Student: The target is the ElaA protein from Halieaceae.

Target sequence: MTPLTWQWLSFDSLSNLQLYQMLALRSEVFVVEQDCAYQDLDGKDLKALHLVGALDDKVLATARLLPVGVSYPDAASIGRIVVHPSLRGQDLGRKTVKLALEQYQRLWPSEALLIGAQARLTRFYEELGFVSEGEIYDEDGIDHITMRWAKCA

Starting binder: GARITVFFLEDGSIVINAQNLTEEEVKKLNKMLKEAAAALREAYKAYRAAKGGDANSPEFRELMKEIFRKFIEKYIGDIPIEFDESEKKQ

The predicted pose of the binder on its target:
């Protein structure tokens, strides 16, 4: 078993090394692996809480949690979920999303939560309690759908 | 008020959440985490060697809490520490 140390950090609390490695990991997966040129640095990182999963000072997993008003006027959001390729097959993607859901629930239990999910991952997010909302849309050449995290009434 | 919450997960992972810390306190926390991580890795190795070790055992989790408490007291001193295991309740 290879336990990671997980931290929630505001942008200003990231060390230079953590910031560099987080962005390098996102670039490796979203740009290099997916062979898709797009601007990953959308300005929202400055307003985010960042989840950093690390082993021996190497960032191996990330997620980004945004408060209401940053991506959606009436909802918080989760995005930029990345697991280092060397750790695929260990279900760390689900763990990363679950940790982000738990932080959202601690911080903003009365606010809605939305994500822009790749359409091919709809079942993955449904298993985590998300429900599709609206129609499929294209973003950077990839089909997406907005999903809402369902709360019990 | 400033506070630190530490979550111990069933797979042996640790999640640290710090609220309302000053910039100086965040710097101290980050320095503490580098040293605590090394101490936790050494404790894990020793526990496995002595016990054949399940990292999820209650005994090891209490050891980890004491290590974190000592490091936070050393580096930060007066920030309340909460250990939350609510995710184990299923």
């Amino acid at each position: 078993m290879t336990p990671l140390t997980w931290q929630w950090l505001s942008f200003d609390s990231l060390s230079n090394l953590q910031l560099y490695q987080m962005l390098a990991l996102r670039s490796e997966v979203f740009v290099v692996e997916q062979d898709c040129a797009y601007q990953d640095l959308d300005g929202k990182d400055l307003k985010a809480l960042h989840l950093v999963g690390a082993l021996d000072d190497k960032v191996l997993a990330t997620a980004r949690l945004l408060p209401v008003g940053v991506s959606y006027p009436d909802a918080a959001s989760i995005g930029r979920i990345v697991v280092h390729p060397s750790l695929r097959g260990q279900d760390l993607g689900r763990k990363t999303v679950k940790l982000a859901l738990e932080q959202y629930q601690r911080l903003w239990p009365s606010e809605a939560l939305l994500i822009g999910a790749q359409a091919r991952l709809t079942r993955f997010y449904e298993e985590l309690g998300f429900v599709s909302e609206g129609e499929i849309y294209d973003e950077d050449g990839i089909d997406h759908i907005t999903m809402r995290w369902a709360k019990c009434a | 008020g400033a506070r630190i919450t530490v979550f111990f997960l069933e797979d042996g992972s640790i999640v640290i959440n710090a609220q309302n810390l000053t910039e100086e306190e965040v710097k101290k926390l980050n320095k503490m985490l580098k040293e605590a991580a090394a101490a936790l890795r050494e404790a894990y190795k020793a526990y496995r060697a002595a016990k054949g070790g399940d990292a999820n055992s209650p005994e090891f989790r209490e050891l980890m809490k004491e290590i974190f408490r000592k490091f936070i007291e050393k580096y930060i001193g007066d920030i309340p520490i909460e250990f939350d295991e609510s995710e184990k309740k299923q």

Tutor: Every structure and binding outcome here comes from computation, not from measurement.

Student: The first mutant changes the binder's F to L at position 7 and V to A at position 15. What happens?

Tutor: It comes out behind in the prediction. Both changes shrink hydrophobic strand residues, but neither the start nor the mutant has a reliable placement on the target, so contacts cannot explain why.

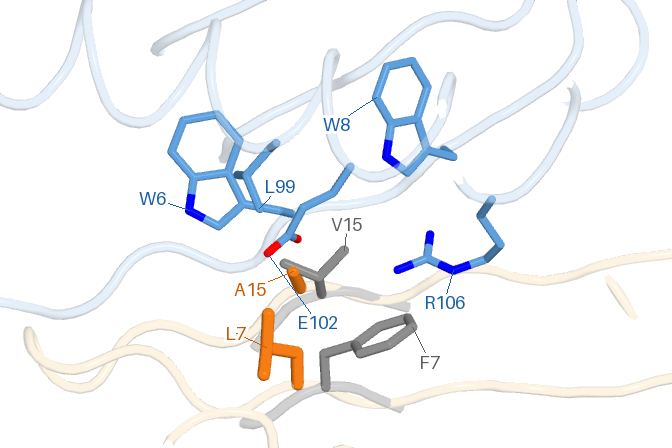
F to L at position 7 and V to A at position 15, with old side chains gray, new ones orange, and target W6, W8, L99, E102 and R106 blue. Here and below, any dashes link polar atoms that lie close in one sampled model; the text counts only contacts that most of the models share.

Student: What about D to T at position 11, S to N at position 13 and R to A at position 41?

Tutor: Together they are predicted to be harmful. They alter a loop, the second strand and the first helix, again without a trustworthy pose to interpret. The start remains the working design.

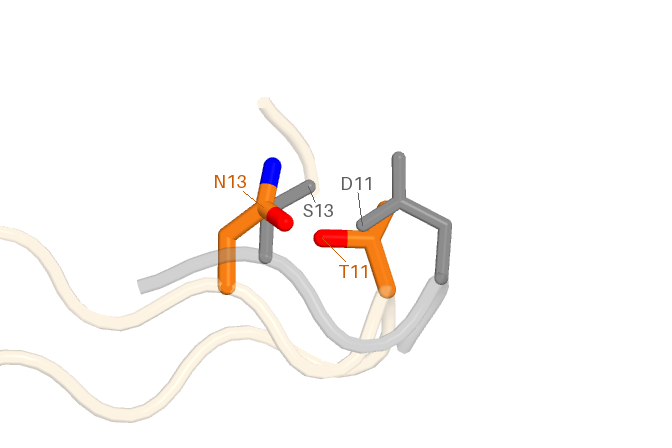
D to T at position 11 and S to N at position 13, with the old binder overlaid on the new pose and no target residue near enough to draw.

Student: And A to T at position 18, V to S at position 26 and A to R at position 37?

Tutor: Predicted binding is stronger, and all three are kept. A credible pose appears. On the binder's helix, S26 hydrogen-bonds to target S13, and R37 to target T5 and the backbone of A54. The old nonpolar side chains cannot make such bonds. Binder T18, on the second strand, only grazes target W8. No single change can be credited.

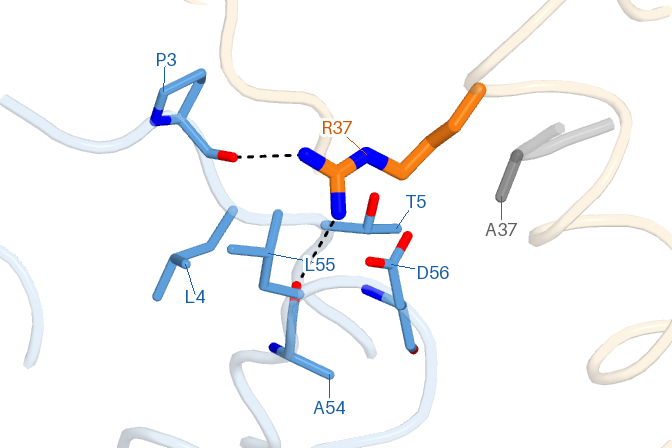
A to R at position 37, near target T5, A54 and D56.

Student: What does D to W at position 11 do?

Tutor: It is predicted to be very harmful. The binder's loop residue D11 forms a salt bridge with target K95, whereas the mutant has no dependable pose. A bulky, uncharged ring probably suits this spot poorly.

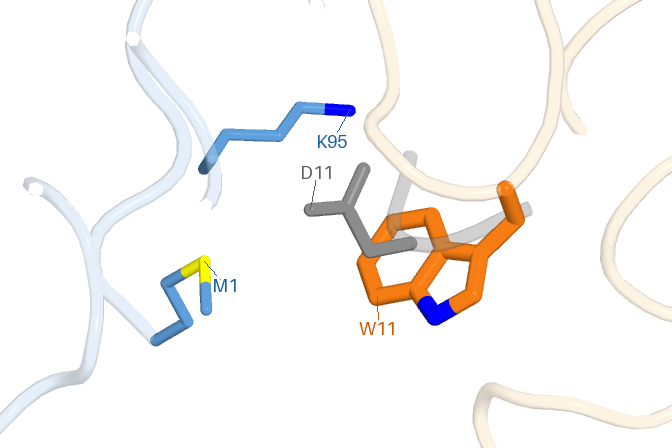
D to W at position 11, near target M1 and K95.

Student: How about E to R at position 23 and K to R at position 34?

Tutor: The pair is predicted to be harmless, but offers no gain and is dropped. On the binder's helix, R23 turns a faint contact with target D12 into a hydrogen bond to its backbone, and binder T18 gains one to the backbone of target W8. Binder R34 still rests against target D57 but lacks K34's salt bridge, perhaps cancelling those gains.

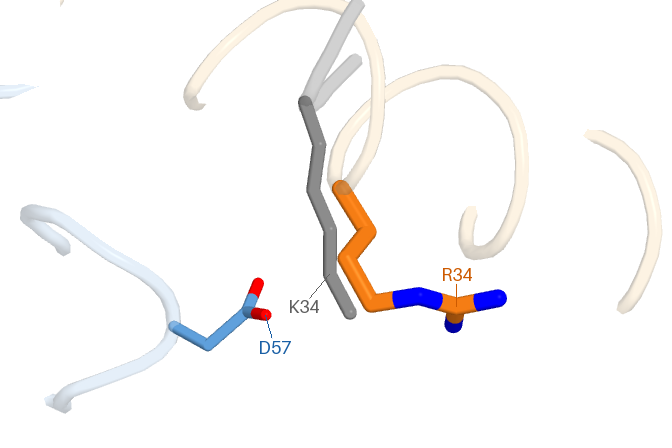
K to R at position 34, beside target D57.

Student: And L to F at position 9 with I to L at position 14?

Tutor: Predicted binding is weaker, and the placement becomes uncertain. In the working design, L9 brushes target K95 and L99, while I14 pairs backbone to backbone with target W6. Reshaping these strand residues may disturb that pairing, though either change could be responsible.

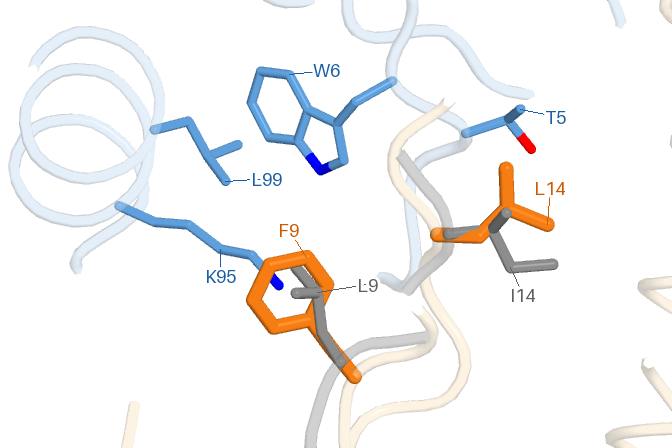
L to F at position 9 and I to L at position 14, near target T5, W6, K95 and L99.

Student: What about E to Q at position 23?

Tutor: It is predicted to be helpful and joins the working design. Binder Q23 lightly touches target D12, as E23 does, and also target L14. Elsewhere, binder T18 hydrogen-bonds to the backbone of target W8, and binder R41 meets target T2. Removing a negative charge near D12 may help, although the arginine mutant, with its accompanying change, shows no net benefit.

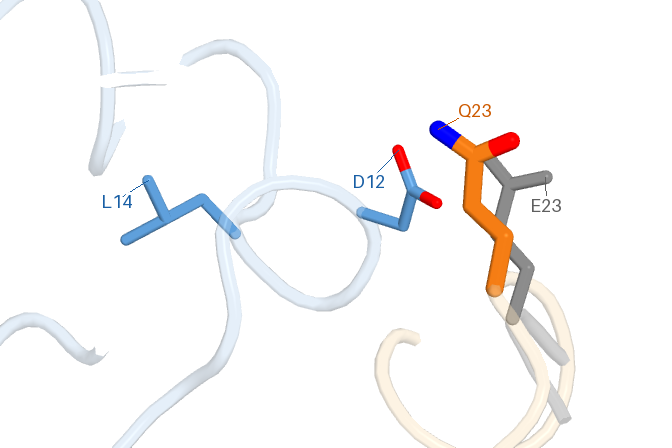
E to Q at position 23, near target D12 and L14.

Student: How do D to K at position 84 and K to Y at position 88 fare?

Tutor: They are predicted to stabilize the complex, and both carry forward. Binder K88 has no lasting target contact, but Y88 lies against target K95, K98 and L99, where an aromatic ring can cover leucine and the lysines' hydrocarbon stems. Nearby, binder S86 and the backbone of E87 gain hydrogen bonds to target E102. Position 84 makes no stable contact either way, though its charge reversal could contribute.

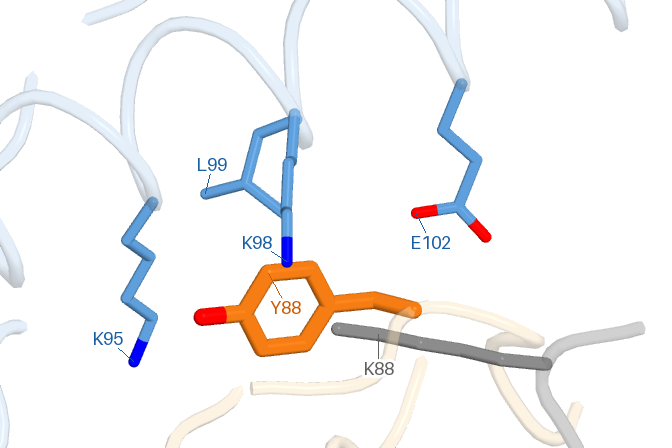
K to Y at position 88, with the old binder overlaid on the new pose, near target K95, K98, L99 and E102.

Student: And N to S at position 17 with N to G at position 30?

Tutor: This mutant comes out behind in the prediction. Binder S17 keeps the hydrogen bond to target Q103 and adds contact with target W8, but G30 gives up N30's bonds to target Q7 and Q18. That loss, or glycine's tendency to loosen helices, is a plausible cause.

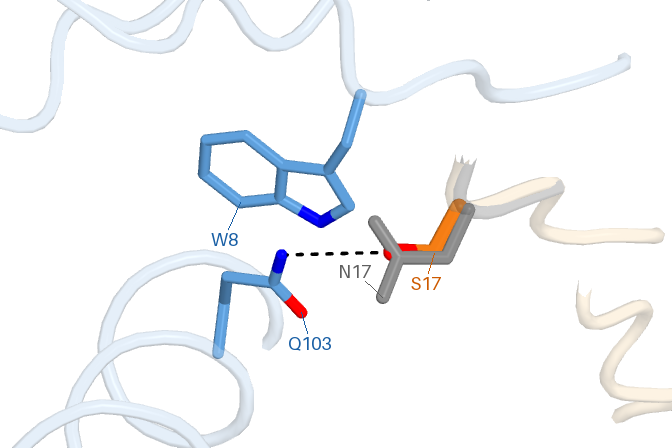
N to S at position 17, near target W8 and Q103.

Student: What about F to Y at position 7, R to I at position 37 and E to K at position 87?

Tutor: Predicted binding is about the same, so the working design stands. Binder Y7 keeps the ring contact with target R106 and adds a hydrogen bond, while I37 stays against target T5 but loses one. Binder position 87 bonds to target E102 through its backbone, which lysine preserves.

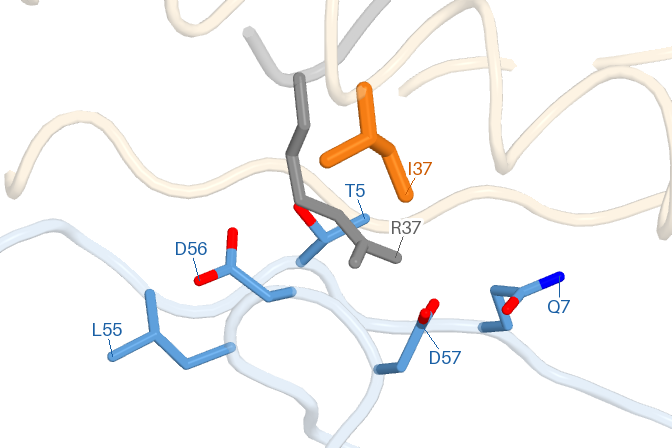
R to I at position 37, near target T5, Q7, D56 and D57.

Student: What happens with S to Y at position 26?

Tutor: It is predicted to destabilize the complex. Binder Y26 retains the hydrogen bond to target S13 and reaches target L9. Despite gains elsewhere too, binder N30 loses its bond to target Q18, E87 its bond to target E102, and Y88 its contact with target K95. The larger ring may shift the whole binder.

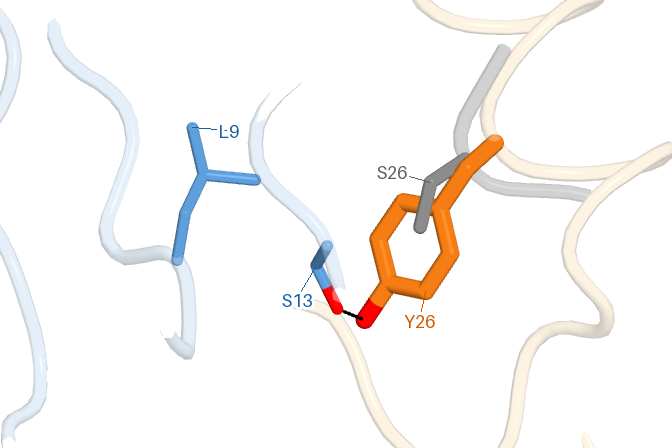
S to Y at position 26, near target L9 and S13.

Student: And F to E at position 7 with D to W at position 11?

Tutor: Predicted binding is far weaker. Binder position 7 trades a ring against target R106 for a negative charge near target E102, and binder S86 and E87 lose their bonds to that glutamate. Binder W11 leans on target M1 and K95 without the salt bridge. Repulsion probably compounds a change already unfavorable alone.

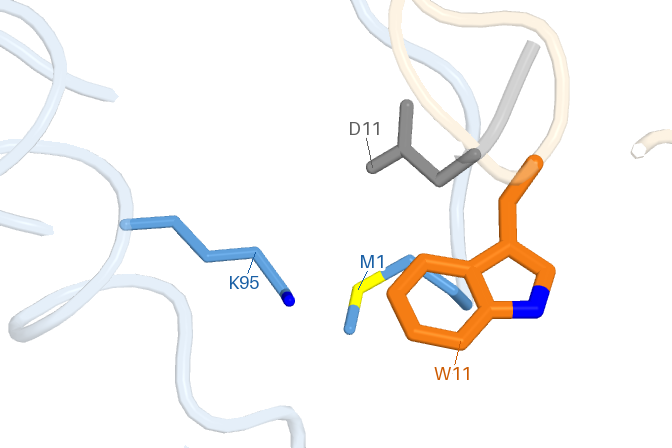
D to W at position 11, beside target M1 and K95.

Student: How about Q to N at position 90?

Tutor: It is predicted to be harmless, with no advantage, and is not kept. Either amide at the binder's tip only skims target K98.

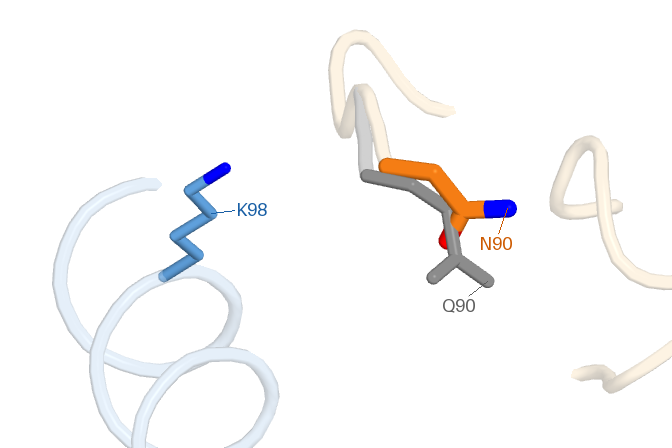
Q to N at position 90, near target K98.

Student: And V to F at position 15?

Tutor: It comes out level in the prediction, so valine stays. Binder F15 adds target W8 to valine's contacts with W6 and L99. Backbone pairing appears between binder I14 and target L4 but disappears between binder I16 and target W8. Binder F7 and N17 also lose target R106 and Q103, respectively, so gains and losses seem to balance.

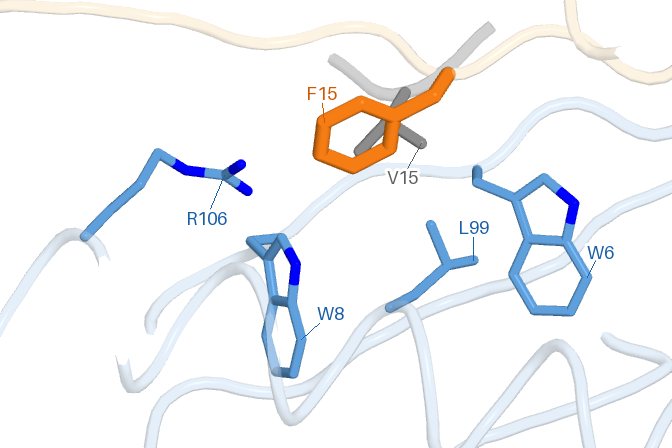
V to F at position 15, near target W6, W8, L99 and R106.

Student: What about D to E at position 11 and L to F at position 21?

Tutor: This mutant comes out ahead in the prediction and becomes the working design. The changed loop residues' contacts do not explain it: binder E11 loses the salt bridge to target K95 and merely grazes target P3, while F21 loses a faint contact with target S13. Binder K34 also loses its bridge to target D57. The benefit may lie in new hydrogen bonds to the target's backbone, from binder S13 and I14 to L4 and from binder Y44 to M1.

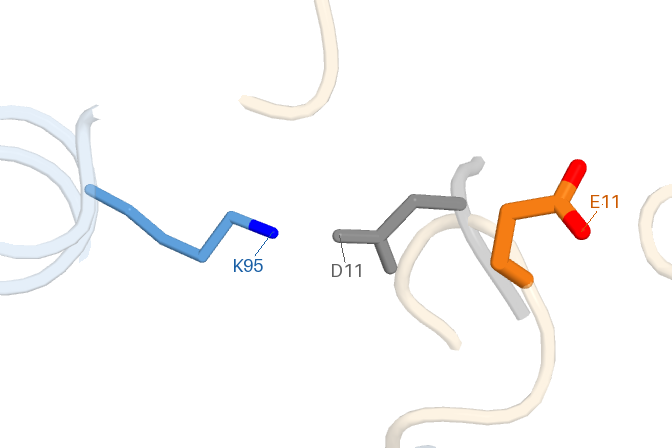
D to E at position 11, near target K95.

Student: Which design is best overall?

Tutor: That working design, which has a confidently modelled interface and far stronger predicted binding than the start. It carries the new residues E11, T18, F21, Q23, S26, R37, K84 and Y88.

Final binder: GARITVFFLEEGSIVINTQNFTQEESKKLNKMLKEARAALREAYKAYRAAKGGDANSPEFRELMKEIFRKFIEKYIGDIPIEFKESEYKQ

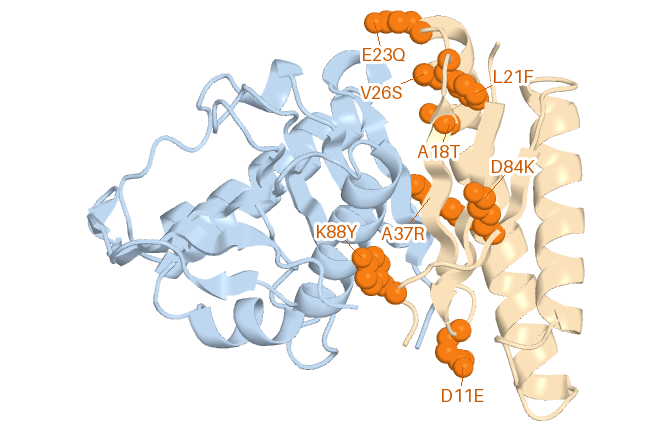
The final complex, with the target pale blue, the binder pale orange, and side chains that differ from the start as orange spheres.

Student: What does this target want from a binder?

Tutor: The predictions favor a strand whose backbone, at binder I14 and I16, pairs with target L4, W6 and W8. Around it, they favor hydrophobic side chains at binder positions 9 and 15 against target L99, an aromatic ring at 7 against target R106, a hydrogen-bonding group at 17 for target Q103, and an acid at 10 for target K95.

On the binder's helix, the modelled interface uses R37 and R41 for salt bridges to target D57 and D56, and Y44 against target P3, although a mutant with isoleucine at 37 holds level. In the binder's tail, S86 and E87 hydrogen-bond to target E102, while the aromatic Y88 covers target K98, L101 and E102 and bonds to Q105.

The predictions disfavor tryptophan at binder position 11 and tyrosine at 26. An acid at 7 and glycine at 30 also look worth avoiding, though each appears only alongside another change.